Q: The target is the putative phosphinothricin acetyltransferase YwnH: MSALSLSVRPASIEDAPMILSIFLESEAQADVKGGINLISVMEWIENATEQHPLWVQESAGQIVGWCSLERFYGLPALDGAVEIALYIAAAYQRQGCGHWLLNHIAQQAAQMGIHTLVAYILGSNQKSNHFFMKNGFQEWGCLPNVVRSAGLKGDLKLLGRQLS

The starting nanobody is: ELQLVESGGGLVQAGGSLTVSCAASGRTFSSYALAWSRQAPGKERELVAGILIDGETGYADTVKGRFTISRDNAKNTLYLQMNSLKPEDTAMYYCAAYEKATSWSETGYKYWGQGTQVTVSG

Structure prediction before any mutation:
């Protein structure tokens, strides 16, 4: 049980440096480079909507994680499904922040009329795969050999969770 | 109410320089993160430069090294100095100011100007 007092709120533009920092920690850990910089994150925040939000998780006024719900696919029949991306700052990992955030976001998504969450996870990322599986996600698919980084090839797993 | 008016646009030859300005009225800029966006004909609006309240700046890769964003809080004005202009920089340029989000029911407001046209020939 974490002693942290946690909350979630919509991201503001001033959050961009910390969101970027947390994102880049994840890229470095996965040995993947995508060229994401401060203006990229400002653009993510600017483009977020009520239907596809970007939220930050805080403890004592400090951002400890963030989460986005994004359009899963461009067809109206699929509008009730969203891709979830969830990141926890390295300093706050293994303290229950991820579980707390995912539970809170799943509840909010259901209230928004979303019935399905989908996560795309590198096949090699055992920690993330375990985290989502432990939180009610199941492997719905595997995209073989679509990950390319520094000459390495890998799979991308599609994990899914029904909310209703 | 914050109101934003851009100015300084015009026609410039490729390789030239131009500064566009954004004047604020109604409130001061000092409490806002600010940005310049642009929209070329038939394209989506894109963010090209931003400056946070603490002065940290960011630039799109397509303009980095050529464009400089700055603000003068005493004059309540935001600037974009554009050097080494290319035909691809032709667009309507908009300034924006961002309020912080305050609750789940209210996202932060974005204030936009009407834009100033920059056209780069040659």
């Amino acid at each position: 049980m974490s002693a942290l007092s946690l909350s979630v709120r919509p991201a503001s533009i001033e959050d961009a440096p910390m969101i970027l920092s947390i994102f880049l920690e994840s890229e470095a850990q996965a040995d993947v480079k995508g060229g994401i910089n401060l203006i990229s994150v400002m653009e993510w925040i600017e483009n977020a909507t009520e239907q596809h939000p970007l939220w930050v998780q805080e403890s004592a006024g400090q951002i400890v994680g963030w989460c986005s719900l994004e359009r899963f696919y461009g067809l109206p029949a699929l509008d009730g499904a969203v891709e979830i991306a969830l990141y926890i700052a390295a300093a706050y990992q293994r303290q229950g922040c991820g579980h707390w955030l995912l539970n809170h976001i799943a509840q909010q998504a259901a209230q928004m009329g979303i019935h399905t969450l989908v996560a795309y996870i590198l096949g090699s990322n055992q920690k993330s795969n375990h985290f989502f599986m432990k939180n009610g996600f199941q492997e719905w698919g595997c995209l073989p050999n679509v990950v390319r980084s520094a000459g390495l090839k890998g799979d991308l797993k599609l994990l899914g969770r029904q909310l209703s | 109410e914050l109101q934003l008016v851009e100015s300084g646009g015009g026609l410039v030859q490729a390789g030239g320089s131009l500064t566009v300005s954004c004047a604020a009225s109604g409130r001061t800029f000092s409490s806002y993160a600010l940005a310049w966006s642009r929209q070329a004909p038939g394209k989506e609006r894109e963010l090209v430069a931003g400056i946070l309240i603490d002065g940290e700046t960011g630039y799109a890769d397509t303009v980095k090294g050529r464009f400089t964003i700055s603000r003068d809080n005493a004059k309540n004005t935001l600037y974009l100095q554009m050097n080494s202009l290319k035909p691809e920089d032709t667009a309507m340029y908009y300034c924006a100011a961002y309020e912080k989000a305050t609750s789940w029911s209210e996202t932060g407001y974005k204030y936009w100007g009407q834009g100033t046209q920059v056209t780069v020939s040659g």

A: All structures and binding effects here are computed, not measured.

Q: The first step is G50→L in the nanobody's CDR2, numbering each chain sequentially. The glycine grazes target I39 and M42. Is this mutation neutral for binding?

A: No, it's predicted to be very detrimental. Leucine meets target L38 and M42, but nanobody L47 and L52 lose contacts, suggesting that the bulk displaces its neighbours.

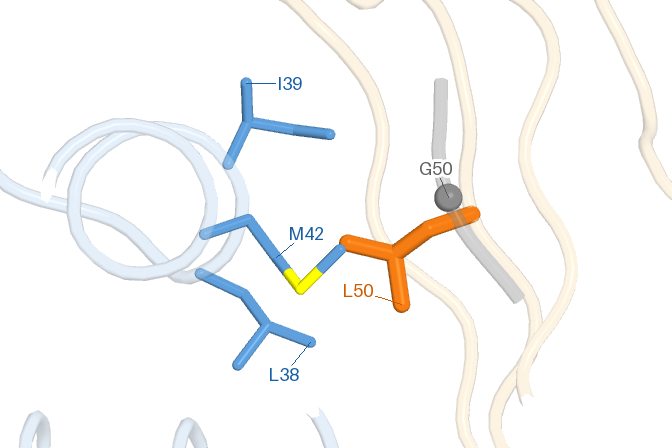
G50→L, with the old side chain gray, the new one orange, and target L38, I39 and M42 blue. Only one of the repeated predictions is pictured each time, with dashes for its possible hydrogen bonds; only those that persist from model to model count as bonds in the text.

Q: Nanobody G58 skims target L38 and I39, while A101 in CDR3 touches P10 and makes a backbone hydrogen bond to S12. Is G58→R/A101→V harmful or helpful?

A: Very harmful, the predictions say. No reliable bound structure emerges, and neither mutation can be singled out.

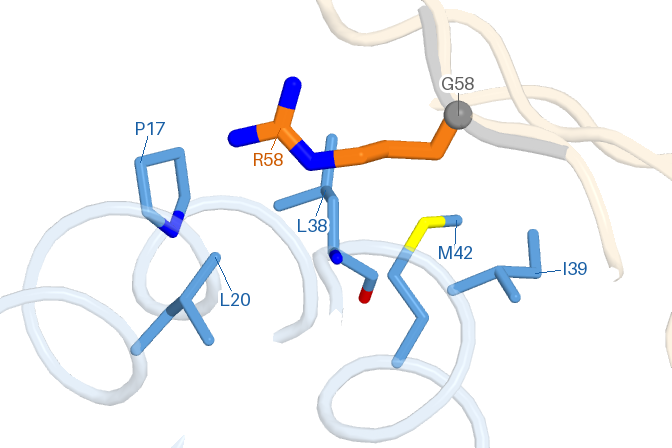
G58→R overlaid on the earlier pose, near target L38, I39 and M42.

Q: Nanobody L52 rests against target E14, P17 and M42, and W104 against W55 and Q108. Does binding rise after L52→E/W104→P?

A: No, predicted binding falls steeply, leaving the pose uncertain. Glutamate may repel target E14, and proline may distort CDR3.

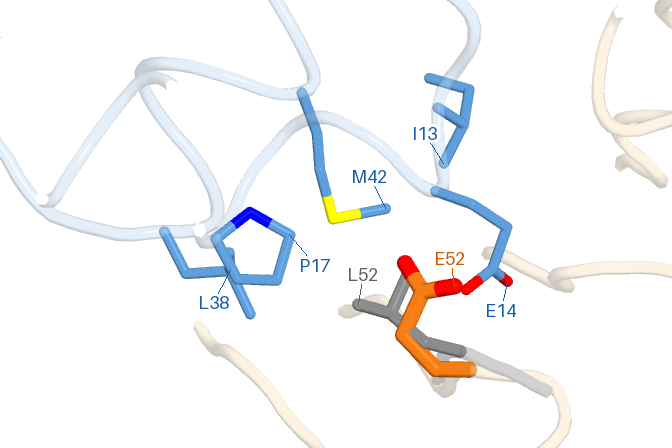
L52→E overlaid on the earlier pose, near target E14, P17 and M42.

Q: G50→N/W104→V replaces the glycine by target M42 and the tryptophan on target W55. What affinity change is expected?

A: A large decrease, with no dependable placement. Asparagine may crowd position 50, though the two effects aren't separated.

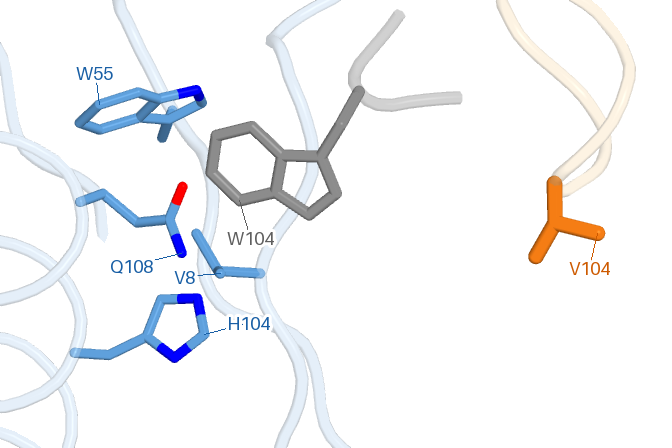
W104→V overlaid on the earlier pose, near target W55 and Q108.

Q: Claim: L52→K, replacing the leucine against target E14, P17 and M42, improves on the working design. Agree or disagree?

A: Disagree; it's predicted to bind far worse, and its contacts are unresolved. Despite the acidic E14 nearby, this patch seems to prefer a nonpolar partner.

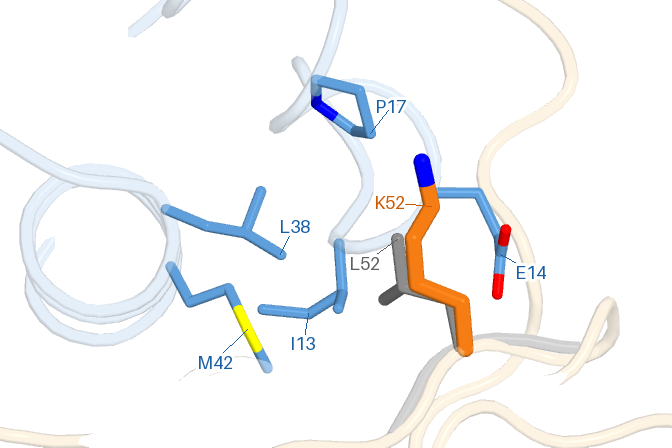
L52→K overlaid on the earlier pose, near target E14, P17 and M42.

Q: Y98 in CDR3 lies against target I13 and hydrogen-bonds to E46. Is Y98→E predicted to strengthen or weaken binding?

A: To weaken it greatly, with no trustworthy pose. Removing the ring and putting an acid near target E46 probably both hurt.

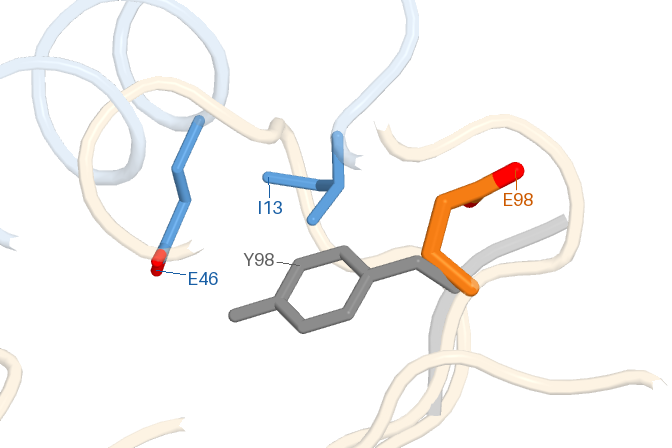
Y98→E overlaid on the earlier pose, near target I13 and E46.

Q: Back at the leucine on target E14, P17 and M42, is L52→R neutral?

A: No, it's computed to be strongly detrimental, and the nanobody finds no clear position. Either charge fares badly here, plausibly because target P17 and M42 need hydrophobic cover.

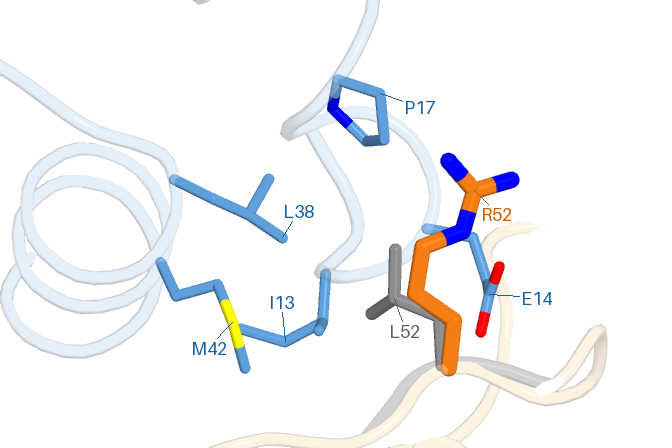
L52→R overlaid on the earlier pose, near target E14, P17 and M42.

Q: I53 in CDR2 touches target E14 and makes a backbone hydrogen bond to it. Is I53→K harmful or helpful?

A: Helpful, by prediction, so it enters the working design. Lysine still lies against E14, and their opposite charges may explain the gain, though no salt bridge appears. Elsewhere, nanobody W104 picks up target R9, while nanobody K100 loosens from S12.

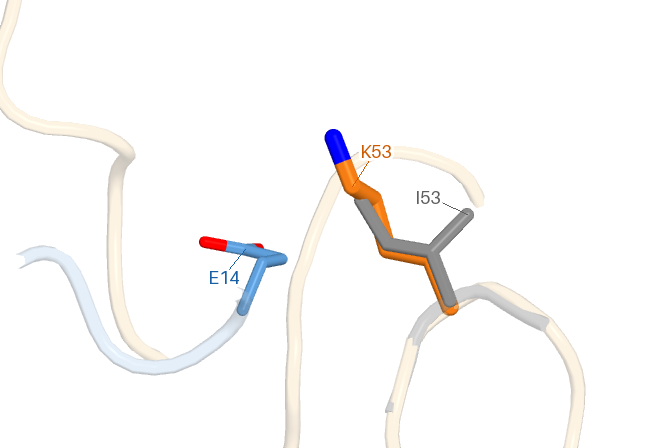
I53→K beside target E14.

Q: A35 in CDR1 brushes target M42, and nanobody Y98 engages I13 and E46. Does binding rise after A35→W/Y98→H?

A: No, modelled binding falls sharply. Tryptophan reaches target E46, but histidine hardly meets I13 or E46. That glutamate loses both the tyrosine's hydrogen bond and a salt bridge with nanobody R45, which likely contributes.

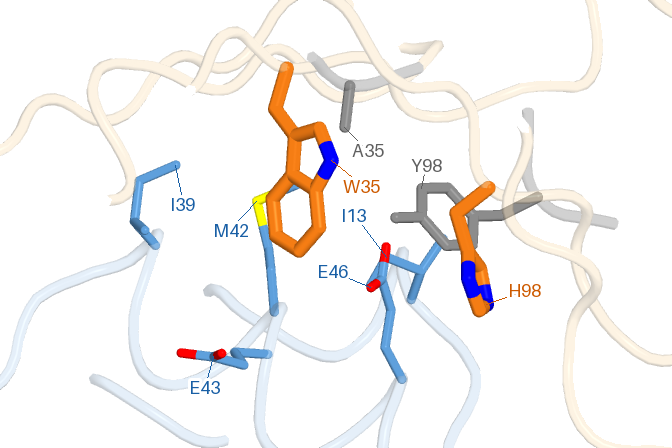
A35→W/Y98→H near target I13, M42 and E46.

Q: Nanobody A33 sits on target I13, and G58 lightly touches L38 and I39. What affinity change is expected for A33→L/G58→P?

A: A large decrease, without a credible pose. Leucine may not fit, or proline may strain the backbone.

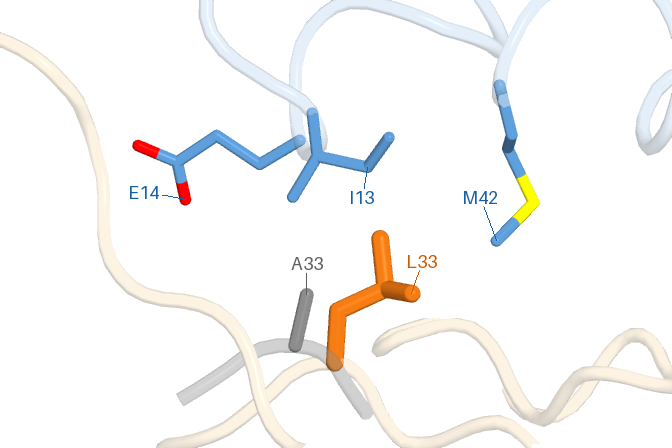
A33→L overlaid on the earlier pose, near target I13, E14 and M42.

Q: Claim: G50→V, at the glycine grazing target I39 and M42, beats the working design. Agree or disagree?

A: Disagree; predicted binding is far worse. Valine contacts target L38, I39 and M42, but nanobody A33, R45 and A101 lose interactions. Even this modest side chain seems to wedge the surfaces apart.

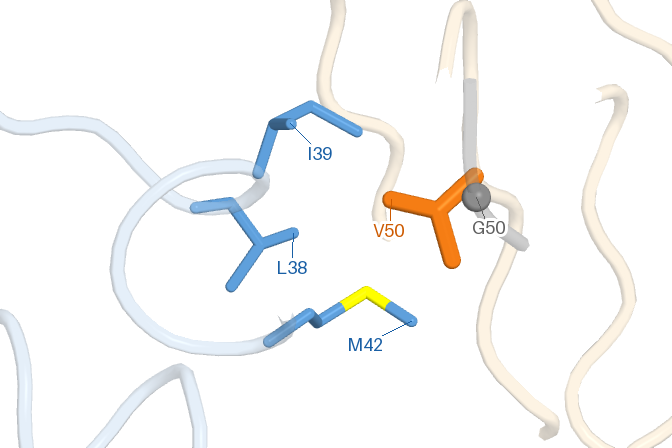
G50→V near target L38, I39 and M42.

Q: Nanobody W104 now lies against target V8, R9, P10 and W55. Is W104→G predicted to strengthen or weaken binding?

A: Neither; predicted binding stays about the same, and the mutation isn't kept. Glycine only skims P10, and nanobody R45 loses its salt bridge. The tryptophan's contacts apparently add little.

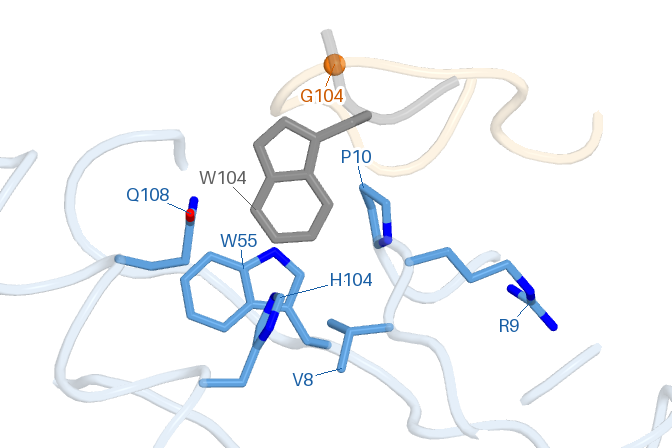
W104→G near target V8, R9, P10 and W55.

Q: A101→V/W104→Y changes that same tryptophan and the alanine with a backbone hydrogen bond to target S12. Is it neutral?

A: No, it's predicted to be beneficial, and both mutations join the working design. Valine keeps the bond and adds contact with target P10. Tyrosine settles among target P10, A48, T49, E50 and P53, hydrogen-bonding to the L54 backbone. Either mutation, or both, may anchor CDR3 better.

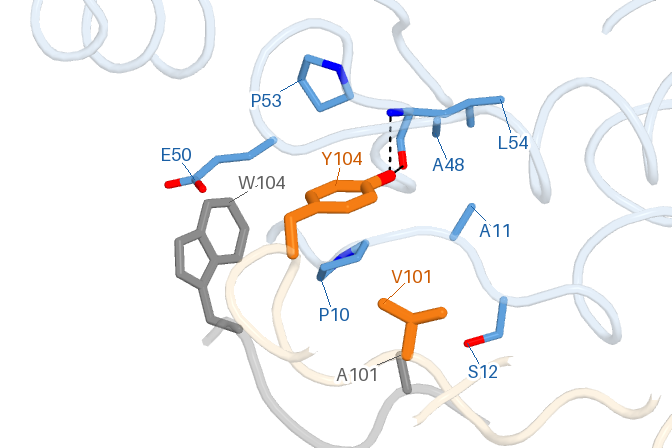
A101→V/W104→Y near target P10, S12, P53 and L54, with the old nanobody overlaid on the new pose.

Q: Nanobody Y59 makes a backbone hydrogen bond to target N37, and Y109 brushes A48. Is Y59→L/Y109→F harmful or helpful?

A: Harmful, according to the predictions. Leucine only grazes target N37 and I39, and phenylalanine has no consistent contact. The lost hydrogen bond may be part of the cost.

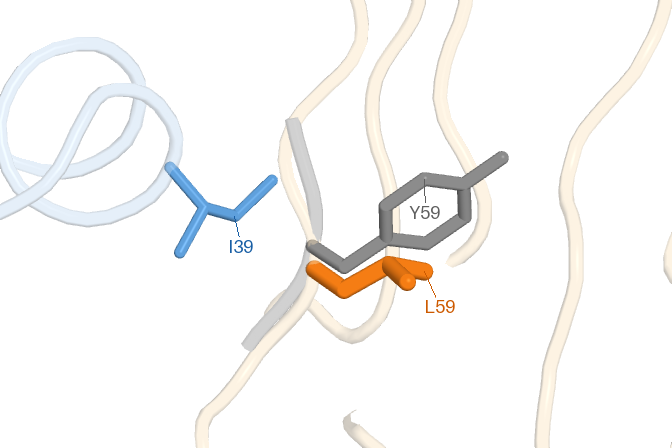
Y59→L beside target I39.

Q: A35→M/Y104→I replaces the alanine skimming target M42 and the tyrosine bonded to target L54. Does binding rise?

A: No, computed binding falls a long way. Methionine reaches target I13 and M42, but isoleucine retains only P10, and nanobody L47 and Y59 lose backbone hydrogen bonds. Crowding at 35 and losing the tyrosine could both matter.

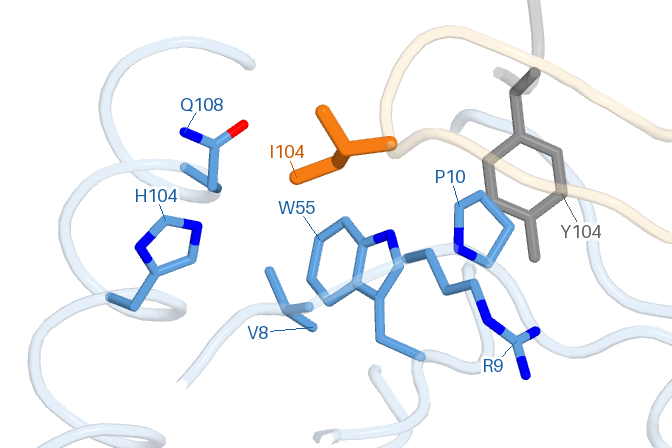
Y104→I near target R9, P10 and W55, with the old nanobody overlaid on the new pose.

Q: Nanobody K100 just reaches target S12, while V101 touches P10 and bonds to S12. What affinity change is expected for K100→W/V101→I?

A: None to speak of, so the working design stands. Tryptophan lies against target R9 and S12, and isoleucine preserves valine's interactions. The contacts don't explain why the extra packing brings no gain.

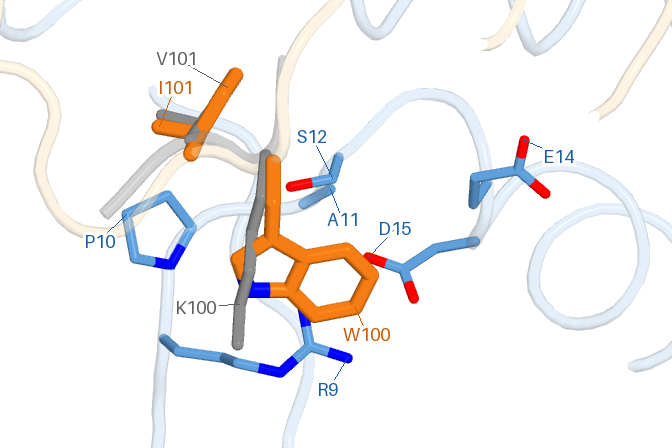
K100→W/V101→I near target R9, P10 and S12.

Q: Claim: G50→R, at the glycine beside target I39 and M42, makes a better binder than the working design. Agree or disagree?

A: Disagree; it's expected to bind far worse, with no convincing pose. A long, charged side chain probably cannot fit this tight, nonpolar spot.

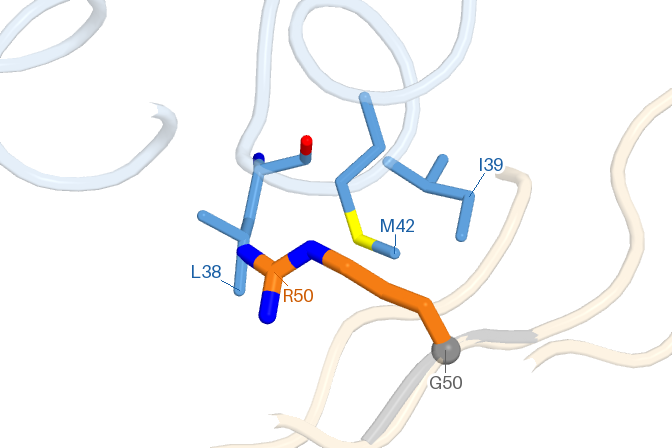
G50→R overlaid on the earlier pose, near target L38, I39 and M42.

Q: Which design comes out best overall?

A: The one carrying I53→K/A101→V/W104→Y, predicted to bind far better than the start: ELQLVESGGGLVQAGGSLTVSCAASGRTFSSYALAWSRQAPGKERELVAGILKDGETGYADTVKGRFTISRDNAKNTLYLQMNSLKPEDTAMYYCAAYEKVTSYSETGYKYWGQGTQVTVSG

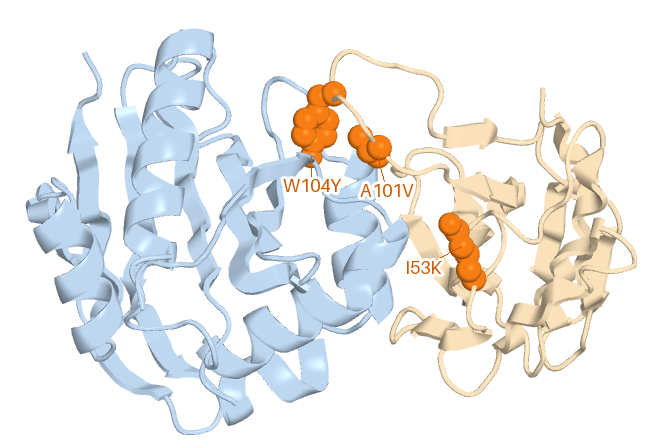
The final complex, with the target pale blue, the nanobody pale orange and the changed side chains as orange spheres.

Q: What does this target want from a binder?

A: The predictions favor close hydrophobic cover of target I13, P17, I39 and M42 by nanobody L47 and L52, with glycine at 50. Small residues at 33, 35 and 58 also look preferable, though that evidence comes only from paired mutations.

For the target's acids, they favor lysine at 53 beside E14, and a hydrogen-bonding tyrosine at 98 plus framework R45 at E46. In CDR3, they favor valine or isoleucine at 101 on target P10, together with tyrosine at 104 reaching the target's L54 backbone.

They disfavor added bulk at nanobody position 50, charge at 52, an acid at 98, and new contacts that come at the expense of existing hydrogen bonds.